# Fitting a nanobody to a fungal phosphorelay protein

How does a binder grip a surface that mixes oily and polar chemistry? On this phosphorelay intermediate protein from Dikarya, helices present hydrophobic side chains such as L20, F31, L35 and F68 among polar Q19, N38 and Q42, beside a loop carrying acidic D24 and E25. A partner has to cover the greasy parts without leaving buried polar groups unsatisfied.

The target: MTTLESLPEDVIDIEVFGQLLEMDEEDEREFSQSLVWNYFEQAESTFASMDTALAEKNLQELSTLGHFLKGSSAAVGVIKVRDSCEAMQHYGKQFDADADSPIDEETALSKLTQRLSSVKEEYREAEKVLRTFFGA

The starting nanobody: EVQLVESGGGLVQAGGSLRLSCAASGFTLSGNLTTWYRQAPGKEREWVAAILQGDLTRYADSVKGRFTISRDNSKNTVYLQMNSLKPEDTAVYYCNVLGLAGMVDDYNYWGQGTQVTVSS

Predicted complex (target, then binder):
Amino acid sequence: MTTLESLPEDVIDIEVFGQLLEMDEEDEREFSQSLVWNYFEQAESTFASMDTALAEKNLQELSTLGHFLKGSSAAVGVIKVRDSCEAMQHYGKQFDADADSPIDEETALSKLTQRLSSVKEEYREAEKVLRTFFGA
Amino acid sequence: EVQLVESGGGLVQAGGSLRLSCAASGFTLSGNLTTWYRQAPGKEREWVAAILQGDLTRYADSVKGRFTISRDNSKNTVYLQMNSLKPEDTAVYYCNVLGLAGMVDDYNYWGQGTQVTVSS
């Protein structure tokens, strides 16, 4: 059985994820696996919605979707997606949190385009790690 | 505004029953993980029962067969039916929601708690 401590700590927040595992019956992972698979479905749906919003240049919708997926990712312990979605939430409000400064719409759209591409890669990394953990 | 309000606690004799309610406003419970926790004086908070999508439920060993968690989507409320109560069940009971599906402000919400006291 793959152990919690074998998970890459820069990808998965072991304290958060471990709390979900506590709800499983002894020696089975049906409940935690169902929770994680629900997250996978929500994340993939959200990415599709983000693609549409970006094509429409809908910054407000991108901010809303970023905030949503940030929360879902935090709840499961998917660190990189959580952090990227937080940045995207702010870009959608025309703000760069790292630079602590407002940005214009063109810059926001450019940063969102780049970050949406990278967050999908971060998601695929986390998805692979979690599928391996559950043996699926 | 997101709010979780627990109710239904009180004083009950051993062997009795109580039903706790966790009513949510500002978001929908049905897509999220709702968990009842409890904390007795001087002890760590422990999980009691959980309900996820598709009405998948789980219970801590100490309450299996005595407690039942359920959800009424029309009232956006999760319930904990507590039967065959024991003095060991005395605690403040908290409703917790982890935002897996469409919460706006935060991902981890707690109610203020409701006291359950079981006298021998």

Numbering runs sequentially along each chain, without an antibody scheme. All structures and binding effects here are computed, and none is measured at the bench. Each candidate edits the working design, the best nanobody so far, and is compared with it.

## 1. L33N

Q: What would you expect from L33N in CDR1?

A: Expect weaker binding. The leucine rests against target M23, F31 and L35, while the asparagine version yields no reliable pose. A polar amide probably suits this oily patch poorly. The starting design stays.

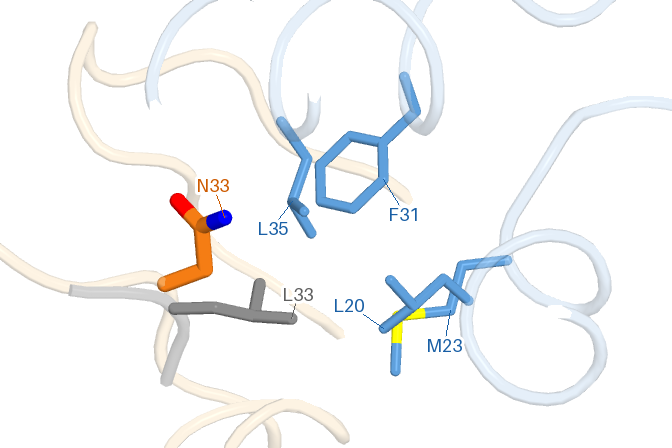
L33N overlaid on the earlier pose, with the old side chain gray, the new one orange and target L20, M23, F31 and L35 blue. In every panel, a dashed line is a polar contact in that particular model; a bond that most other predictions lack is treated as absent in the text.

## 2. L52F

Q: Does L52F in CDR2 strengthen binding?

A: Yes, in the prediction. The ring keeps leucine's contacts with target F31 and L35 and trades S34 for N38, though binder L100 loses its backbone hydrogen bond to target S72. The flat ring may fit this helix face better. L52F enters the working design.

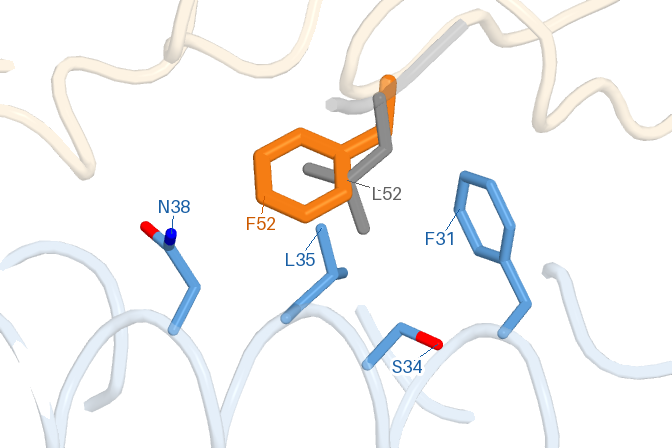
L52F beside target F31, S34, L35 and N38.

## 3. L98R

Q: Could you check whether L98R in CDR3 gives the target a stronger partner?

A: It does, as modelled. Leucine reaches only target A75. Arginine lies against L20 and A75, and hydrogen-bonds to Q19 and the backbones of V16 and A75. A greasy stem with a hydrogen-donating tip seems to suit this mixed spot. Binder M103 also gains contact with target F68. The edit is kept.

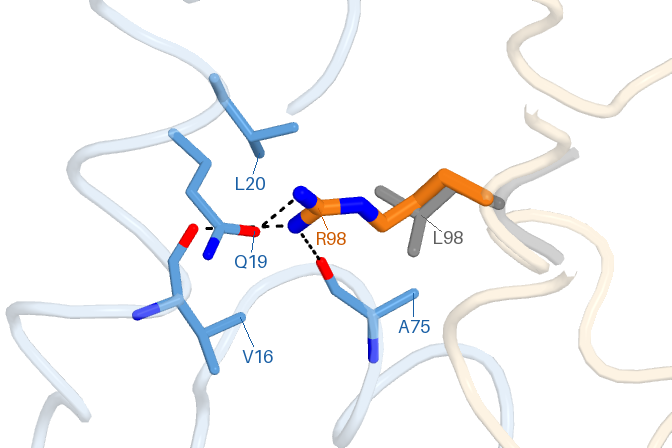
L98R with target V16, Q19, L20 and A75.

## 4. L100F

Q: Does L100F in CDR3 help or hurt?

A: Neither, by prediction. The ring adds target L20 and V76 to leucine's L35 and A75, but the backbone hydrogen bond to Q42 goes, as does binder M103's contact with target F68. Gains and losses may cancel. The working design is unchanged.

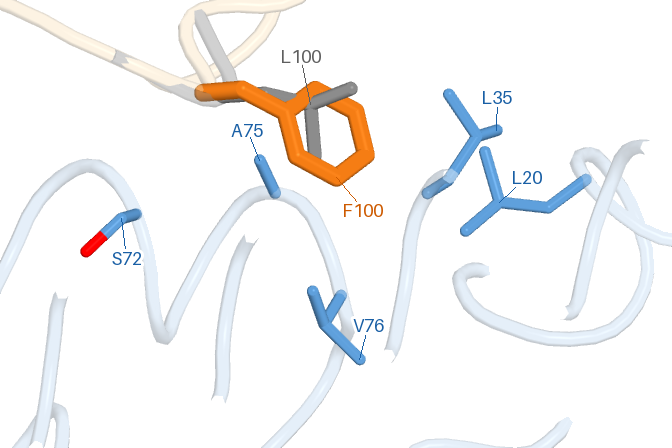
L100F among target L20, L35, S72, A75 and V76.

## 5. M103L

Q: What does M103L in CDR3 do to binding?

A: It leaves predicted binding about level. Methionine leans on target F68, whereas leucine only grazes H67, so the F68 contact seems to count for little here. The edit is set aside.

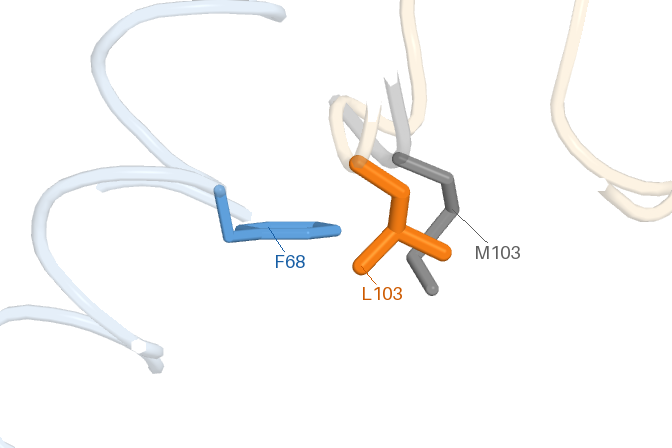
M103L near target F68.

## 6. G99I

Q: What should we expect from G99I in CDR3?

A: Expect roughly unchanged binding. Glycine skims target G71, S72 and A75, and isoleucine only skims G71 and A75. Binder A101 gains target F68 while binder L100 loses target L35, suggesting rearrangement without net benefit. Glycine stays.

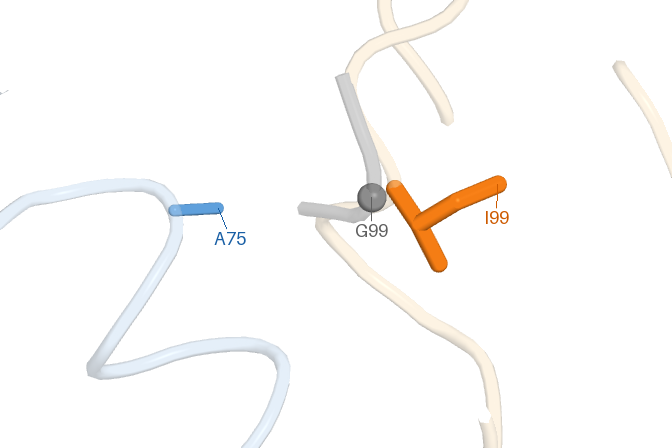
G99I near target A75.

## 7. G99I and L100F

Q: Do G99I and L100F together strengthen binding?

A: Yes, predicted binding improves. I99 still makes only glancing contact. F100 keeps target L35, swaps A75 for V76, and hydrogen-bonds through its backbone to S72 as well as Q42. Binder A101 gains target F68, and binder M103 gains target T64 and H67. Neither edit helps alone, so they may cooperate in seating the loop. Both are carried forward.

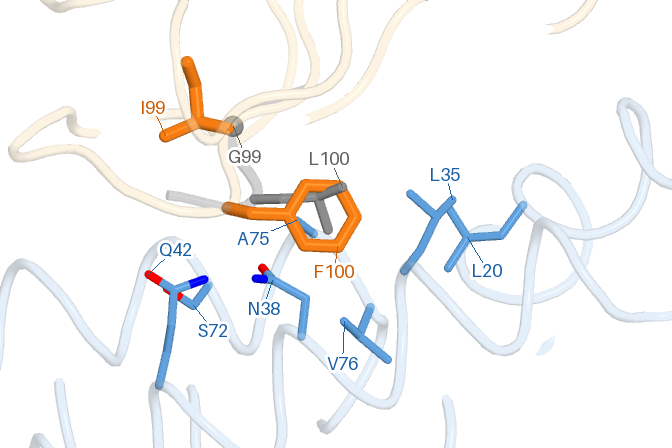
G99I and L100F with target L20, L35, N38, Q42, S72, A75 and V76.

## 8. L33P

Q: Does L33P give the target a stronger partner?

A: No, a much weaker one is predicted. Leucine contacts target F31, and with proline the complex cannot be placed confidently. Proline shortens the side chain and constrains the backbone, either of which could upset CDR1. Leucine stays.

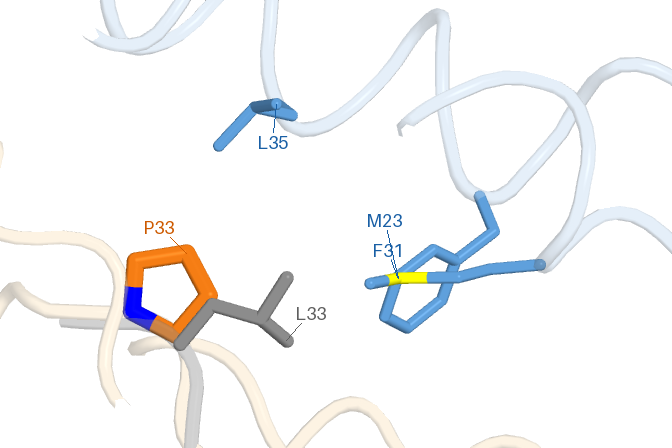
L33P beside target M23, F31 and L35.

## 9. F52L and F100Y

Q: Does pairing F52L with F100Y help or hurt?

A: It hurts badly in the model. L52 trades target N38 for F31. Y100 keeps target L35 and V76 and adds A75, but loses the backbone hydrogen bond to Q42. Binder R58 gives up its bonds to target M23 and E25 for salt bridges with E28 and E30. This candidate cannot apportion the blame, and both edits are dropped.

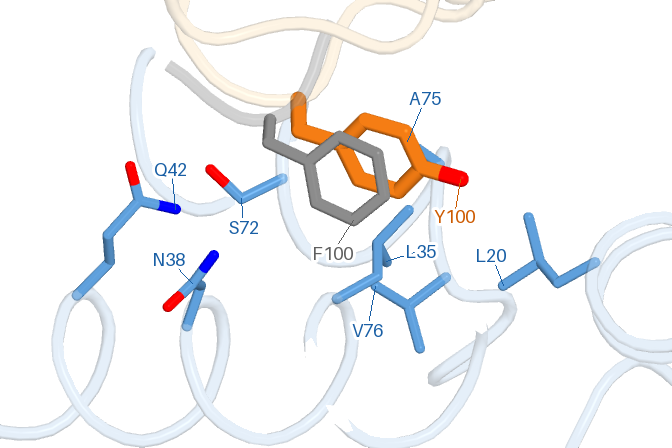
F100Y with target L20, L35, N38, Q42, S72, A75 and V76.

## 10. L56I and R98K

Q: What do L56I in CDR2 and R98K do to binding?

A: They impair predicted binding. I56 touches target F31, just as leucine does. K98 retains target Q19 and L20 but loses A75, including the backbone hydrogen bond. Lysine's smaller tip may bridge less well, though the isoleucine could also contribute. Neither is kept.

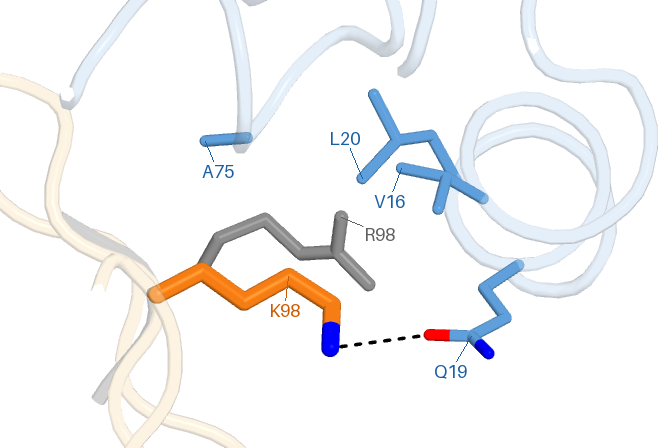
R98K with target V16, Q19, L20 and A75.

## 11. F52A

Q: What would you expect from F52A?

A: Expect about the same binding. Alanine gives up the ring's contacts with target L35 and N38 and touches F31 instead. The contacts do not explain why so much bulk is dispensable. F52 stays.

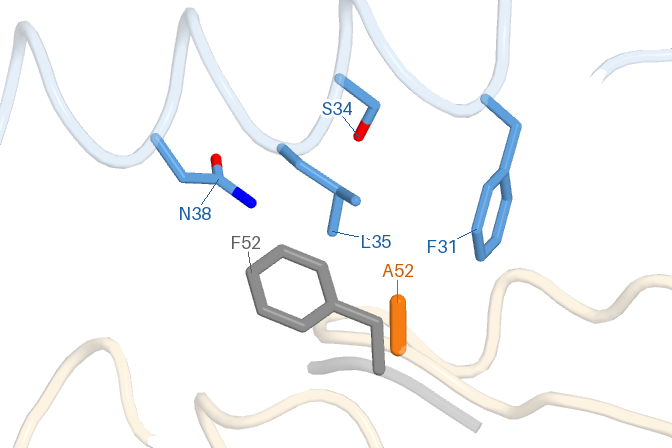
F52A beside target F31, S34, L35 and N38.

## 12. F52H and L56I

Q: Do F52H and L56I strengthen binding?

A: No, computed binding weakens. Histidine keeps target L35 and exchanges N38 for F31, while position 56 still meets F31. A polar ring may be unwelcome here, but L56I features in candidate 10 too, and neither edit is isolated. Both are discarded.

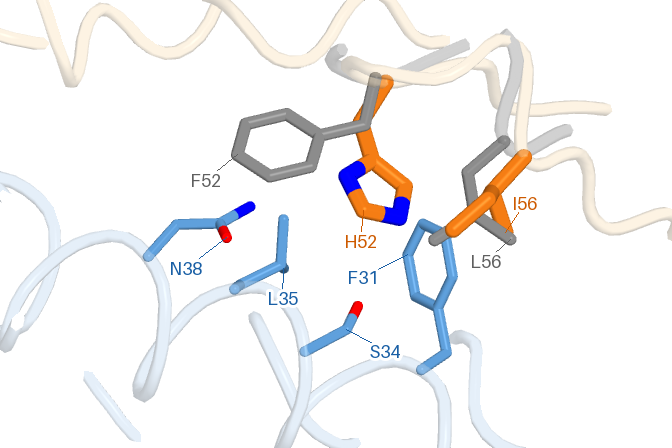
F52H and L56I with target F31, S34, L35 and N38.

## 13. I99V and M103L

Q: Could you check whether I99V with M103L makes a stronger partner?

A: Yes, a stronger one is predicted. V99 brushes target G71 and A75, much as isoleucine does, and L103 covers the same target T64, H67 and F68 as methionine. The contacts do not explain the gain, and M103L alone is neutral on an earlier design. Both join the working design.

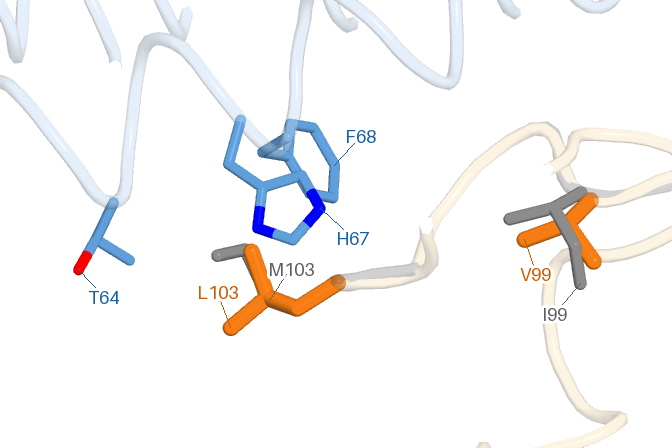
I99V and M103L with target T64, H67 and F68.

## 14. F52L

Q: Does F52L on its own help or hurt?

A: It hurts predicted binding severely. Leucine keeps target L35 and swaps N38 for F31, while binder R58 loses its hydrogen bond to the target M23 backbone and its salt bridge with E25. Since alanine is tolerated, leucine's shape is a likelier problem than lost bulk. This edit could also account for candidate 9. F52 stays.

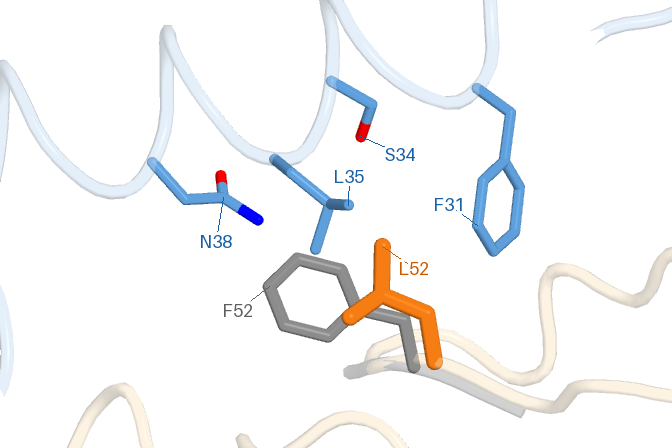
F52L beside target F31, S34, L35 and N38.

## 15. F52G

Q: What does F52G do to binding?

A: It leaves modelled binding about unchanged. Glycine loses target L35 and N38 and scarcely reaches F31, but binder A50 and Q53 pick up target F31 and N38, perhaps compensating. Binder R58 loses the same bonds as with leucine, though it gains a salt bridge to target E30, so their loss is not always costly. The edit is not adopted.

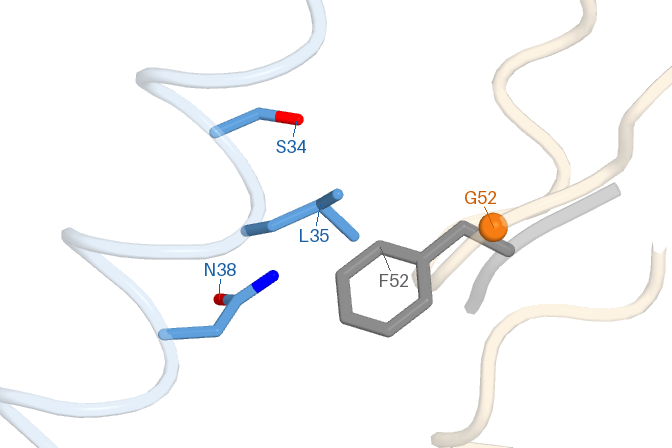
F52G near target S34, L35 and N38.

## 16. L33W and L56W

Q: What should we expect from L33W with L56W?

A: Expect far weaker binding. W33 leaves target F31, keeps L35 and reaches L20 and A75. W56 adds target S34 to F31, and binder F52 shifts off target N38. The bulky rings may crowd the interface, though their separate effects are unknown. Both leucines stay.

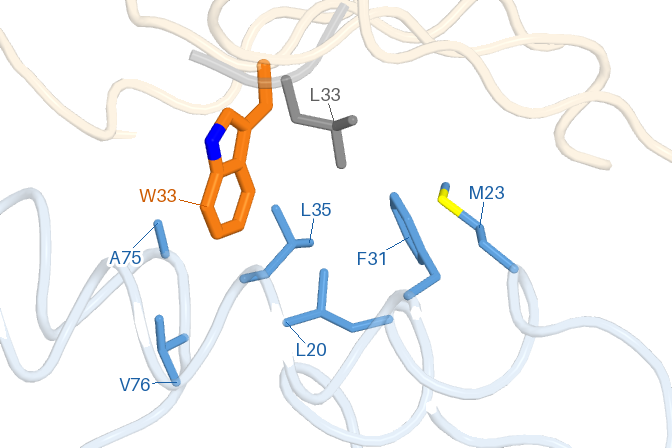
L33W among target L20, M23, F31, L35, A75 and V76.

## 17. G102K

Q: Does G102K in CDR3 strengthen binding?

A: No, predicted binding falls sharply. Both residues merely graze target F68, but binder A101 loses its contact with it, and binder F100 loses its backbone hydrogen bond to target S72. The loop may need glycine's flexibility or small size here. The edit is dropped.

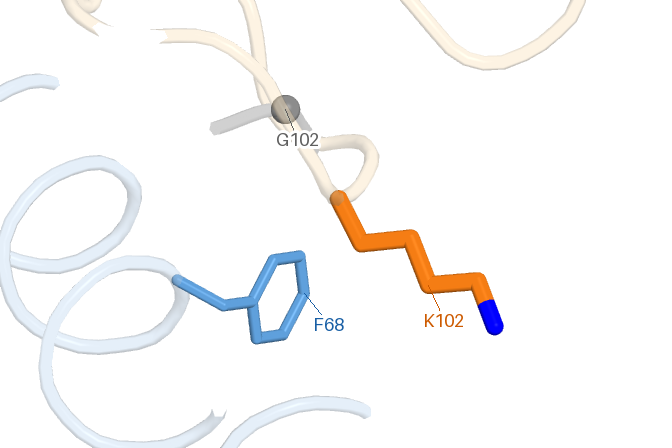
G102K near target F68.

## What this target wants

The best design overall is candidate 13, carrying L52F, L98R, G99V, L100F and M103L. Its interface is modelled with confidence, and it is predicted to bind far better than the start.

Its sequence: EVQLVESGGGLVQAGGSLRLSCAASGFTLSGNLTTWYRQAPGKEREWVAAIFQGDLTRYADSVKGRFTISRDNSKNTVYLQMNSLKPEDTAVYYCNVRVFAGLVDDYNYWGQGTQVTVSS

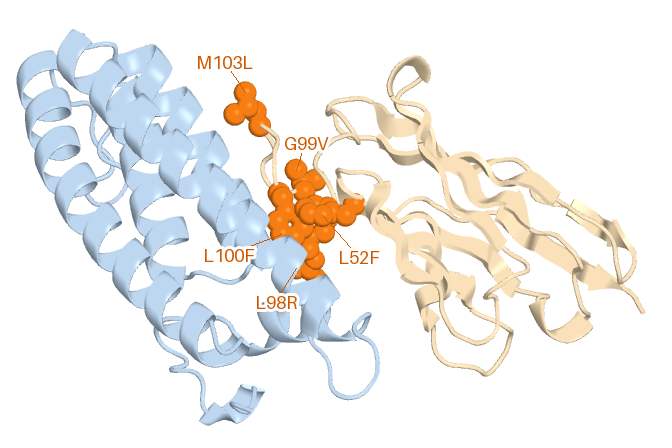
The final complex, with the target pale blue, the binder pale orange and side chains that differ from the start as orange spheres.

The predictions favor a hydrophobic center with hydrogen bonds around it. In CDR3, they favor arginine at 98, spanning target Q19, L20 and A75, and phenylalanine at 100 against target L35, A75 and V76, its backbone bonded to Q42 and S72. That ring pays off alongside a branched residue at 99. The best combination has valine there and leucine at 103, which lies over target T64, H67 and F68.

Around target F31 and L35, they favor leucine at binder positions 33 and 56 and phenylalanine at 52, although alanine or glycine at 52 does about as well. Binder R58 and K64 supply positive charge beside target E25, though neither is edited here.

The predictions argue against asparagine or proline at 33, leucine at 52 and lysine at 102. Tryptophan at 33 or 56, isoleucine at 56, histidine at 52 and lysine at 98 deserve caution, but each appears only in a pair, as does tyrosine at 100, whose partner edit is harmful enough alone.